# Reshaping a minibinder against BofC

The surface that this binder covers on BofC, a protein of Bacillus subtilis, lies where a helix meets a set of β-strands. It mixes aromatic and aliphatic side chains with exposed backbone groups and charged residues. The binder is a helical miniprotein of 88 residues.

Target sequence: AEVEHYEPLQVHVQLEKVYLDGDVSIEHKHEKVFSMDDFWAAYAGWTLVEQKKGYVLFRKQMDDISPLSKVNGYIGVSDNGVISTFHGRPEPASEPIQSFFQIDLERLESHMQKNLLKGIPFRTKAEFEDVIEHMKTYSG

Starting binder: MSVKEKLIIETEALIEKIRNMKLPKPFNEQIRVADQQLELLEEVKAKVKADPEGKNDKKLTSELLFVKYGIKATLANIKKKKEELAAQ

Modelled complex:
């Protein structure tokens, strides 16, 4: 092999899973790389975002909502009518997980406006997608 | 300073340039830049291999190989994205 003069490299691996609701889970690993082929093959399903001396940041887009959202996820509006996701019911000072698109709140029925201001719970990918797709019809 | 010391400094500077590179759009330009960086890295590797002290520096060899694989992974990701968009 071409590693006759090769010594194992210490690498800090940062893994970011990005979920549909905008949440990001972060994991840190410290690996000793004995084979470059094996190391990079193990992360073939990830996207390399950043590489520095002794460090890589890998990111994967997940086709699911985050585990935290499955427990406590809500869709609401932030300032200026922007559809957003939250952990916990949105409050005036709450920071959203992710902002998606602006809607015209006046086009919504009063009941739906009220529900959106209180926060619409979602616990599954399907529930998340249904609410988002419904709200998209009011974007503009 | 010794030849090895100068080579290490030049190699680390090149590695830092590659690591901080922001790829332009469009995809064909991104591929061209990544290919150019890989060619430059191969030239650096050749200089390291030709230097008696450099070629026996296992840590430097490991660093160069790590960078090479990173550029190759980036290039593969760019080509995959290009193919995905062309299939739409």
């Amino acid at each position: 092999a071409e590693v006759e003069h090769y010594e194992p490299l210490q690498v800090h691996v940062q893994l970011e899973k990005v979920y549909l609701d905008g949440d990001v889970s972060i994991e840190h690993k410290h690996e000793k790389v004995f084979s470059m082929d094996d190391f990079w093959a193990a992360y073939a399903g990830w996207t390399l975002v950043e590489q520095k001396k002794g460090y890589v940041l890998f990111r994967k887009q997940m086709d699911d909502i985050s585990p935290l959202s499955k427990v406590n996820g809500y869709i609401g509006v932030s300032d200026n009518g922007v559809i957003s996701t939250f952990h916990g019911r949105p409050e005036p000072a709450s920071e959203p997980i992710q902002s998606f698109f602006q809607i015209d709140l006046e086009r919504l029925e009063s009941h739906m406006q009220k529900n959106l201001l209180k926060g619409i719970p979602f616990r599954t990918k399907a529930e998340f997608e249904d609410v988002i797709e419904h709200m998209k019809t009011y974007s503009g | 300073m010794s030849v090895k010391e100068k080579l290490i400094i030049e190699t680390e500077a090149l590695i830092e340039k590659i690591r901080n590179m922001k790829l332009p759009k469009p995809f064909n330009e991104q591929i061209r830049v990544a290919d150019q960086q890989l060619e430059l890295l191969e030239e650096v590797k050749a200089k390291v291999k030709a230097d008696p002290e450099g070629k026996n520096d296992k840590k430097l060899t490991s660093e160069l190989l790590f960078v090479k694989y990173g550029i190759k992974a980036t290039l593969a990701n760019i080509k995959k994205k290009k193919e995905e968009l062309a299939a739409q």

All structures and effects on binding described here are computed, not measured.

At the start, the binder's third helix makes most of the contacts. Its Phe66 nestles among target Leu9, Val11, Met36, Trp40, Gln51 and Val56, while its Tyr69 and Ala73 also meet Trp40. From the first helix, Glu12 forms a salt bridge with target Lys53. Each step makes one or more swaps in the working design, the best binder so far, and is compared with it. Swapped residues always belong to the binder.

## Lysine in place of Arg19

The variant with lysine in place of Arg19 has a predicted affinity similar to the working design's. This first-helix arginine rests against target Lys52 and Lys53, whereas lysine keeps the charge but only grazes target residues 50 to 52. Contacts gained elsewhere may compensate. Arginine stays.

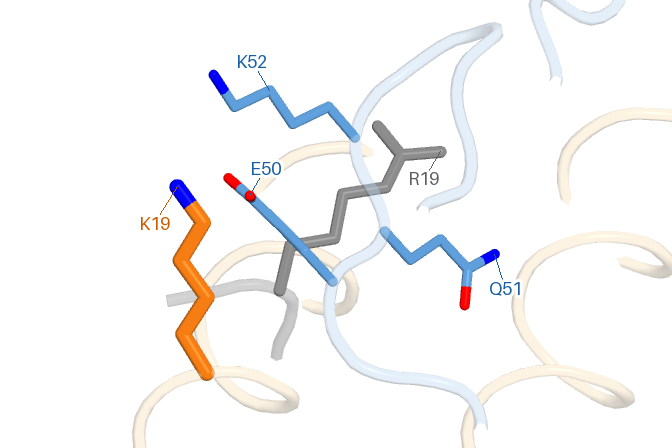
Lysine (orange) in place of Arg19 (gray), with target Glu50, Gln51 and Lys52 (blue). Only one of the repeated predictions is pictured each time, with dashes for its possible hydrogen bonds; the description keeps to bonds found in a majority of the models.

## Gln19, Asn55, Glu70 and Thr71

With glutamine in place of Arg19, asparagine of Lys55, glutamate of Gly70 and threonine of Ile71, the binder is predicted to grip far worse. No reliable pose emerges, and the swaps are dropped. Gly70 lies near target Trp40 and Leu48, where a larger, charged residue might fit poorly, but no swap can be singled out.

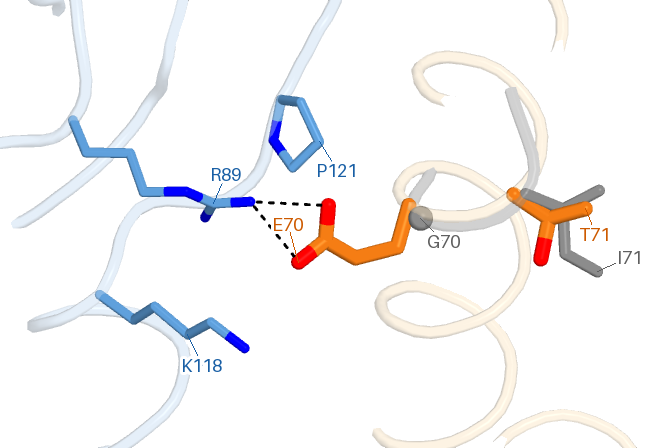
Glutamate and threonine in place of Gly70 and Ile71, with target Arg89, Lys118 and Pro121.

## Trp19, Thr56, Gln58 and His66

Taken together, tryptophan in place of Arg19, threonine of Asn56, glutamine of Lys58 and histidine of Phe66 appear to disfavor predicted binding strongly. The binder's placement becomes uncertain. A polar histidine in phenylalanine's greasy pocket is one possible cause, and the set is discarded.

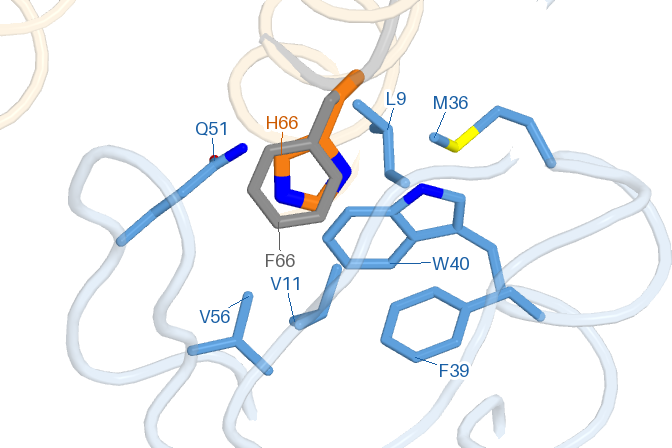
Histidine in place of Phe66, with target residues including Leu9, Met36 and Trp40.

## Trp62, Asp63, His66 and Met69

Tryptophan in place of Ser62, aspartate of Glu63, histidine of Phe66 and methionine of Tyr69 are predicted to make the design bind far worse. All the replaced residues touch the target from the third helix, and the variant has no dependable pose. His66 is again a suspect, though not tested alone. Nothing is kept.

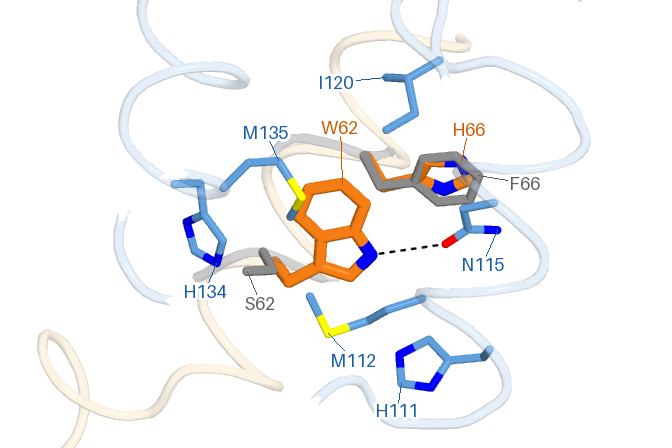
Histidine and tryptophan in place of Phe66 and Ser62, with target residues including His111, Met112 and His134.

## Histidine in place of Ala73

Relative to the working design, histidine in place of Ala73 seems to favor formation of the modelled complex. Alanine touches target Trp40 and Leu48. Histidine stays against Trp40, reaches target Ala44 and Phe58, and hydrogen-bonds to the backbone of target Trp46. Its ring probably fills spare room while supplying a polar partner. The swap is kept.

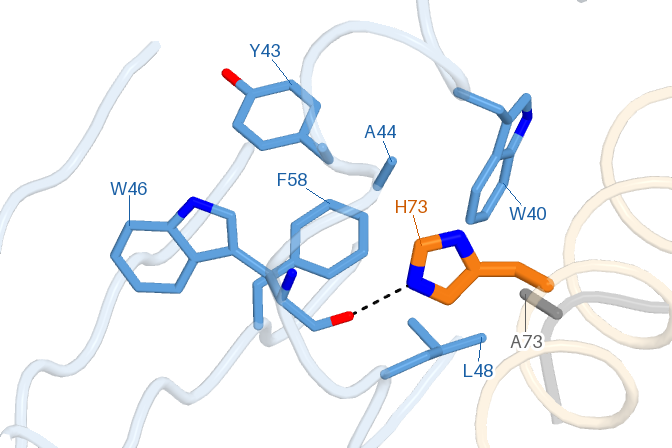
Histidine in place of Ala73, with target residues including Trp40, Trp46 and Phe58.

## Phenylalanine in place of His73

The variant with phenylalanine in place of His73 has similar predicted affinity. The hydrogen bond disappears, but the ring lies against target Trp40, Tyr43, Trp46, Leu48 and Phe58, and this nonpolar contact may offset the loss. Histidine stays.

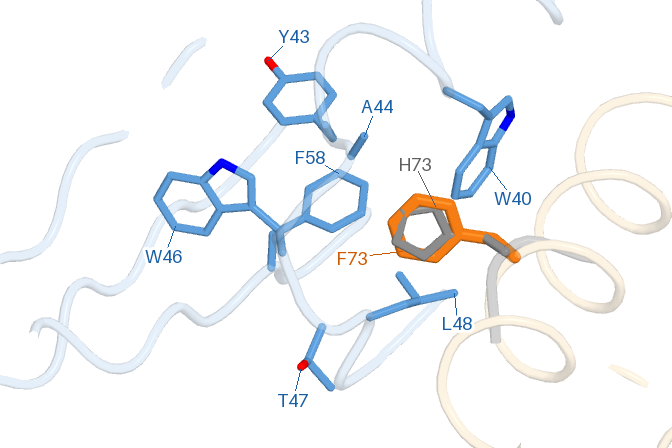
Phenylalanine in place of His73, with target residues including Trp40, Tyr43 and Trp46.

## Lysine in place of Arg19, with His73 present

With lysine in place of Arg19, the binder is expected to grip about the same. Arginine now hydrogen-bonds to the backbone of target Gln51, and lysine's amino group does likewise, which may explain the tie. Arginine remains.

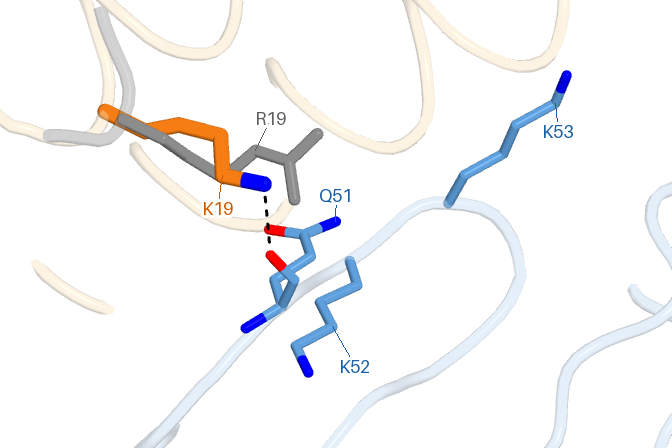
Lysine in place of Arg19, with target Gln51, Lys52 and Lys53.

## Tryptophan in place of Ser62

Taken on its own, tryptophan in place of Ser62 appears to favor predicted binding slightly. Serine touches target Tyr6 and Leu9 and hydrogen-bonds to the backbone of target Glu7. The indole instead covers target Val33 and Met36. Burying this nonpolar surface may just outweigh the losses, which include a salt bridge from binder Lys45 to target Glu4. Trp62 is carried forward.

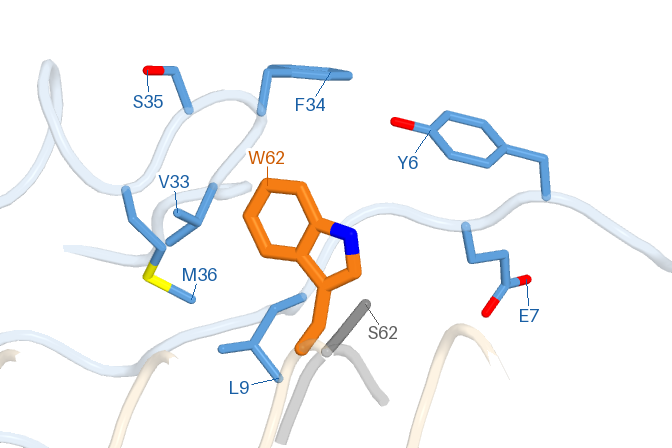
Tryptophan in place of Ser62, with target residues including Tyr6, Val33 and Met36.

## Ile29, Ala33, Glu35 and Ile67

Isoleucine in place of Glu29, alanine of Val33, glutamate of Asp35 and isoleucine of Val67 make the design bind far worse in the prediction. The first three, on the second helix, have no lasting target contact before or after, and position 67 only brushes target Gln51. The contacts do not explain so large a drop. The set is rejected.

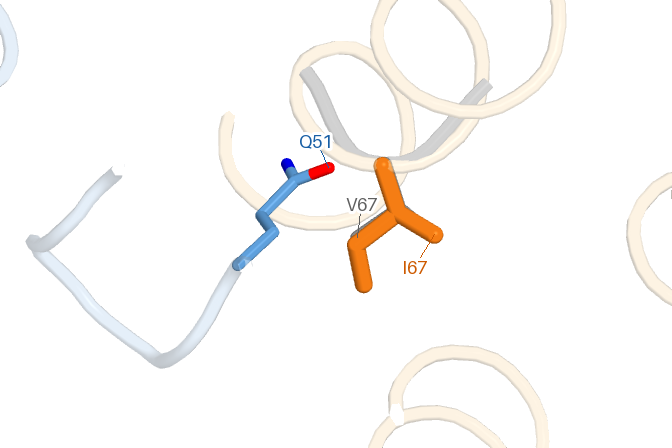
Isoleucine in place of Val67, with target Gln51.

## Valine in place of Ile71

Relative to the working design, valine in place of Ile71 seems to disfavor formation of the modelled complex. The shorter side chain gives up only a faint contact with target Gln51. However, binder Arg19 and Phe66 lose their hydrogen bonds to that residue and binder Glu12 loses its salt bridge, suggesting an indirect effect on how the helices sit. Isoleucine stays.

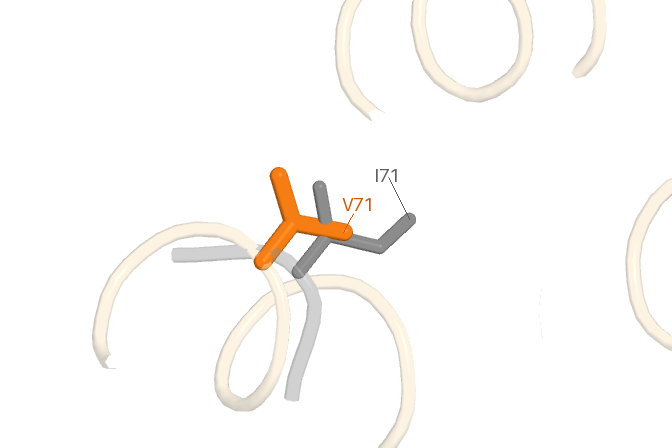
Valine in place of Ile71, with no target residue near enough to draw.

## Tyrosine in place of Phe66

The variant with tyrosine in place of Phe66 has similar computed affinity. The ring occupies the same pocket, and its hydroxyl adds hydrogen bonds to the backbone of target Lys52 and Tyr55. Losing the binder's Glu12 salt bridge and its Tyr69 hydrogen bond to target Asp37 may cancel the gain. The working design is unchanged.

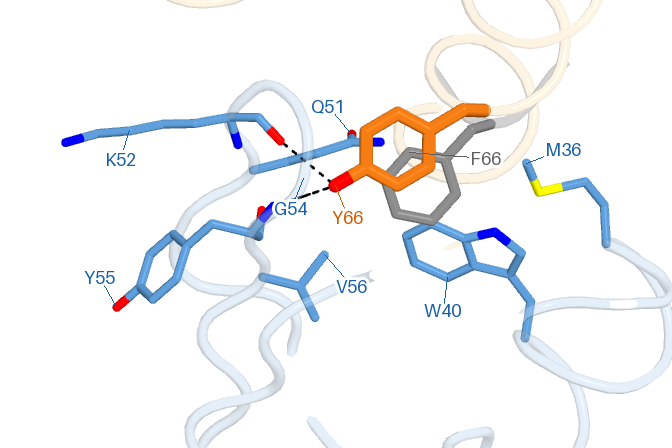
Tyrosine in place of Phe66, with target residues including Trp40, Lys52 and Tyr55.

## Phenylalanine in place of Lys58

With phenylalanine in place of Lys58, the binder is predicted to grip about the same. Early in the third helix, the ring settles against target Glu4 and Tyr6, which lysine only skims. Closer contact at this margin seems to add little, and lysine stays.

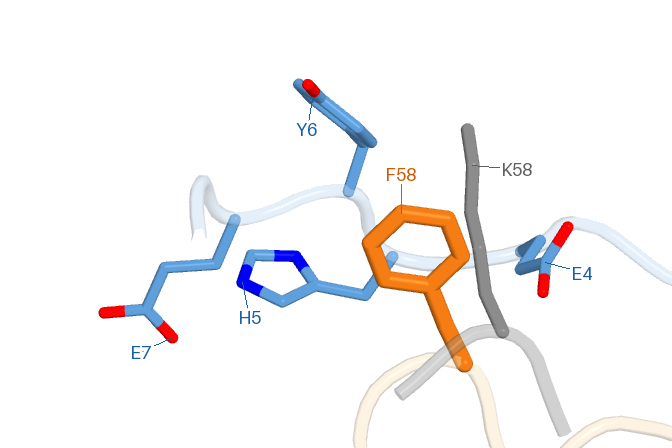
Phenylalanine in place of Lys58, with target Glu4, His5, Tyr6 and Glu7.

## Tryptophan in place of Tyr69

Taken on its own, tryptophan in place of Tyr69 appears neutral for predicted binding. Either ring covers target Met36, Asp37 and Trp40, though only tyrosine hydrogen-bonds to Asp37. Aromatic coverage may matter more here than that bond. Tyrosine is retained.

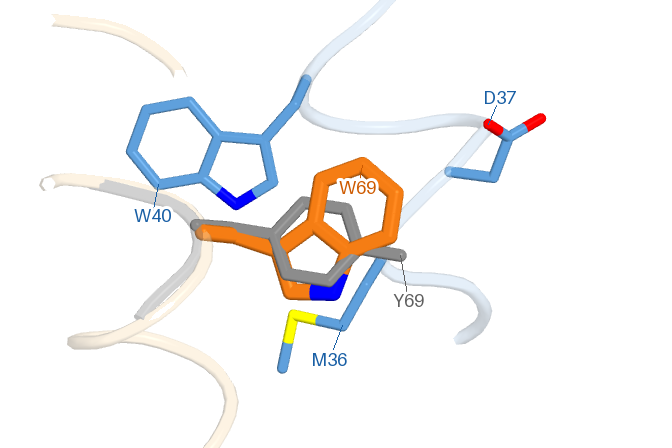
Tryptophan in place of Tyr69, with target Met36, Asp37 and Trp40.

## Trp12, Trp63, Gln65 and Met66

Tryptophan in place of both Glu12 and Glu63, glutamine of Leu65 and methionine of Phe66 make little difference to predicted binding. Trp12 trades the salt bridge for simple contact with target Lys53, Trp63 reaches target Leu9, Val11 and Gly54, and Gln65 still meets target Met36. Flexible, nonpolar methionine preserves most of phenylalanine's contacts, although gains and losses could be masking each other. None is adopted.

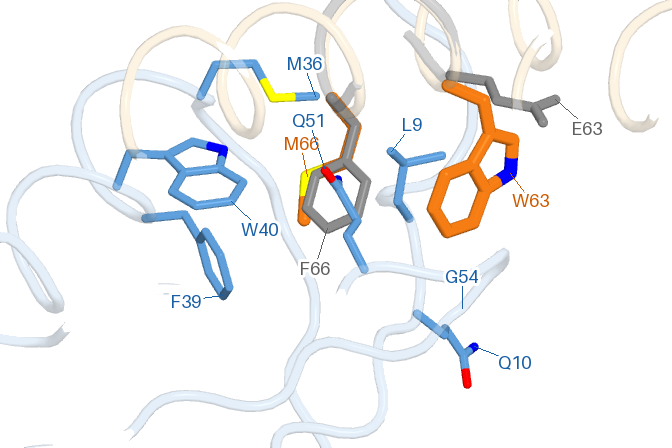
Methionine and tryptophan in place of Phe66 and Glu63, with target residues including Leu9, Met36 and Gly54.

## Glutamine in place of Arg19

Relative to the working design, glutamine in place of Arg19 seems to leave predicted complex formation unaffected. The charge and the hydrogen bond to the backbone of target Gln51 both go, suggesting that neither contributes much. Arginine stays.

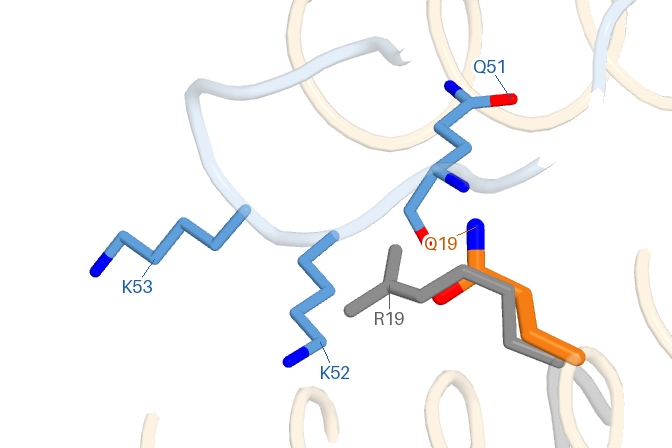
Glutamine in place of Arg19, with target Gln51, Lys52 and Lys53.

## Phenylalanine in place of His73, with Trp62 present

The variant with phenylalanine in place of His73 now has lower predicted affinity. It again trades the bond to target Trp46 for broader contact, but this time binder Glu12 also loses its salt bridge and binder Arg19 its hydrogen bond. Since the swap is neutral alongside Ser62, its cost probably depends on the surrounding interface. Histidine is retained.

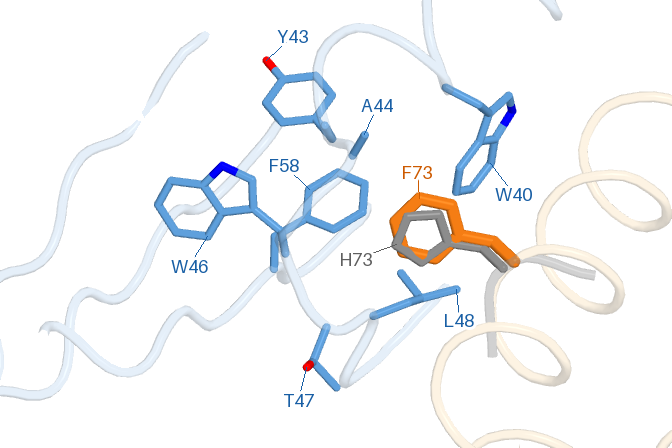
Phenylalanine in place of His73, with target residues including Trp46, Thr47 and Leu48.

## Ile29, Gln38, Tyr66 and Val71

With isoleucine in place of Glu29, glutamine of Leu38, tyrosine of Phe66 and valine of Ile71, the binder is predicted to grip slightly better. The pose shifts and the second helix engages: binder Ile29 and Val33 now touch target Val49, and binder Arg32 hydrogen-bonds to its backbone. Tyr66 bonds to the backbone of target Lys52 and Tyr55, while binder Gln38 and Val71 make no lasting target contact. The first helix loses its Glu12 salt bridge and Arg19 hydrogen bond.

Alone, Tyr66 is neutral and Val71 unfavorable, and Ile29 also occurs in a much poorer variant, so the gain can be assigned only to the combination. All four swaps are kept.

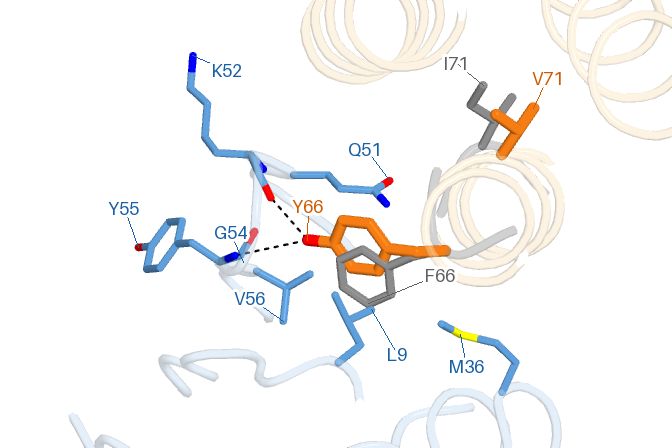
Tyrosine and valine in place of Phe66 and Ile71, with target residues including Gln51, Lys52 and Tyr55.

## The final design and what BofC wants

The best design overall carries Ile29, Gln38, Trp62, Tyr66, Val71 and His73. Its interface is confidently modelled, and it is predicted to bind far better than the starting binder.

Final binder: MSVKEKLIIETEALIEKIRNMKLPKPFNIQIRVADQQQELLEEVKAKVKADPEGKNDKKLTWELLYVKYGVKHTLANIKKKKEELAAQ

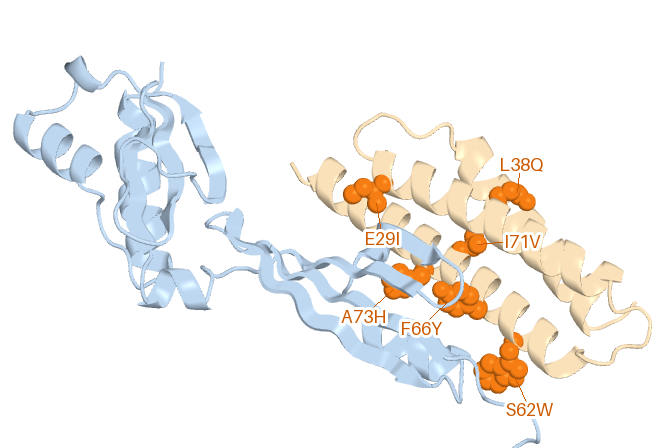
The final complex, with the target pale blue, the binder pale orange and the changed side chains as orange spheres.

The predictions favor a row of rings along the binder's third helix. Position 66 suits phenylalanine or tyrosine in the pocket around target Leu9, Met36 and Trp40, with methionine tolerated in one combination. Position 69 accepts tyrosine or tryptophan, and position 62 slightly prefers tryptophan to serine. Position 73 favors histidine, which can both fill space and bond to the target's backbone. In the final pose, nonpolar side chains at binder positions 29 and 33 extend the interface over target Val49, while binder Arg32, Gln36 and Asn77 hydrogen-bond to the backbone in and beside that strand.

The swaps tried alone at binder positions 19 and 58 offer little. The predictions argue against shortening Ile71 in isolation and, more tentatively, against histidine at 66 or glutamate at 70, each seen only alongside other swaps. Positions with little target contact also deserve care, since changing them can sharply weaken predicted binding.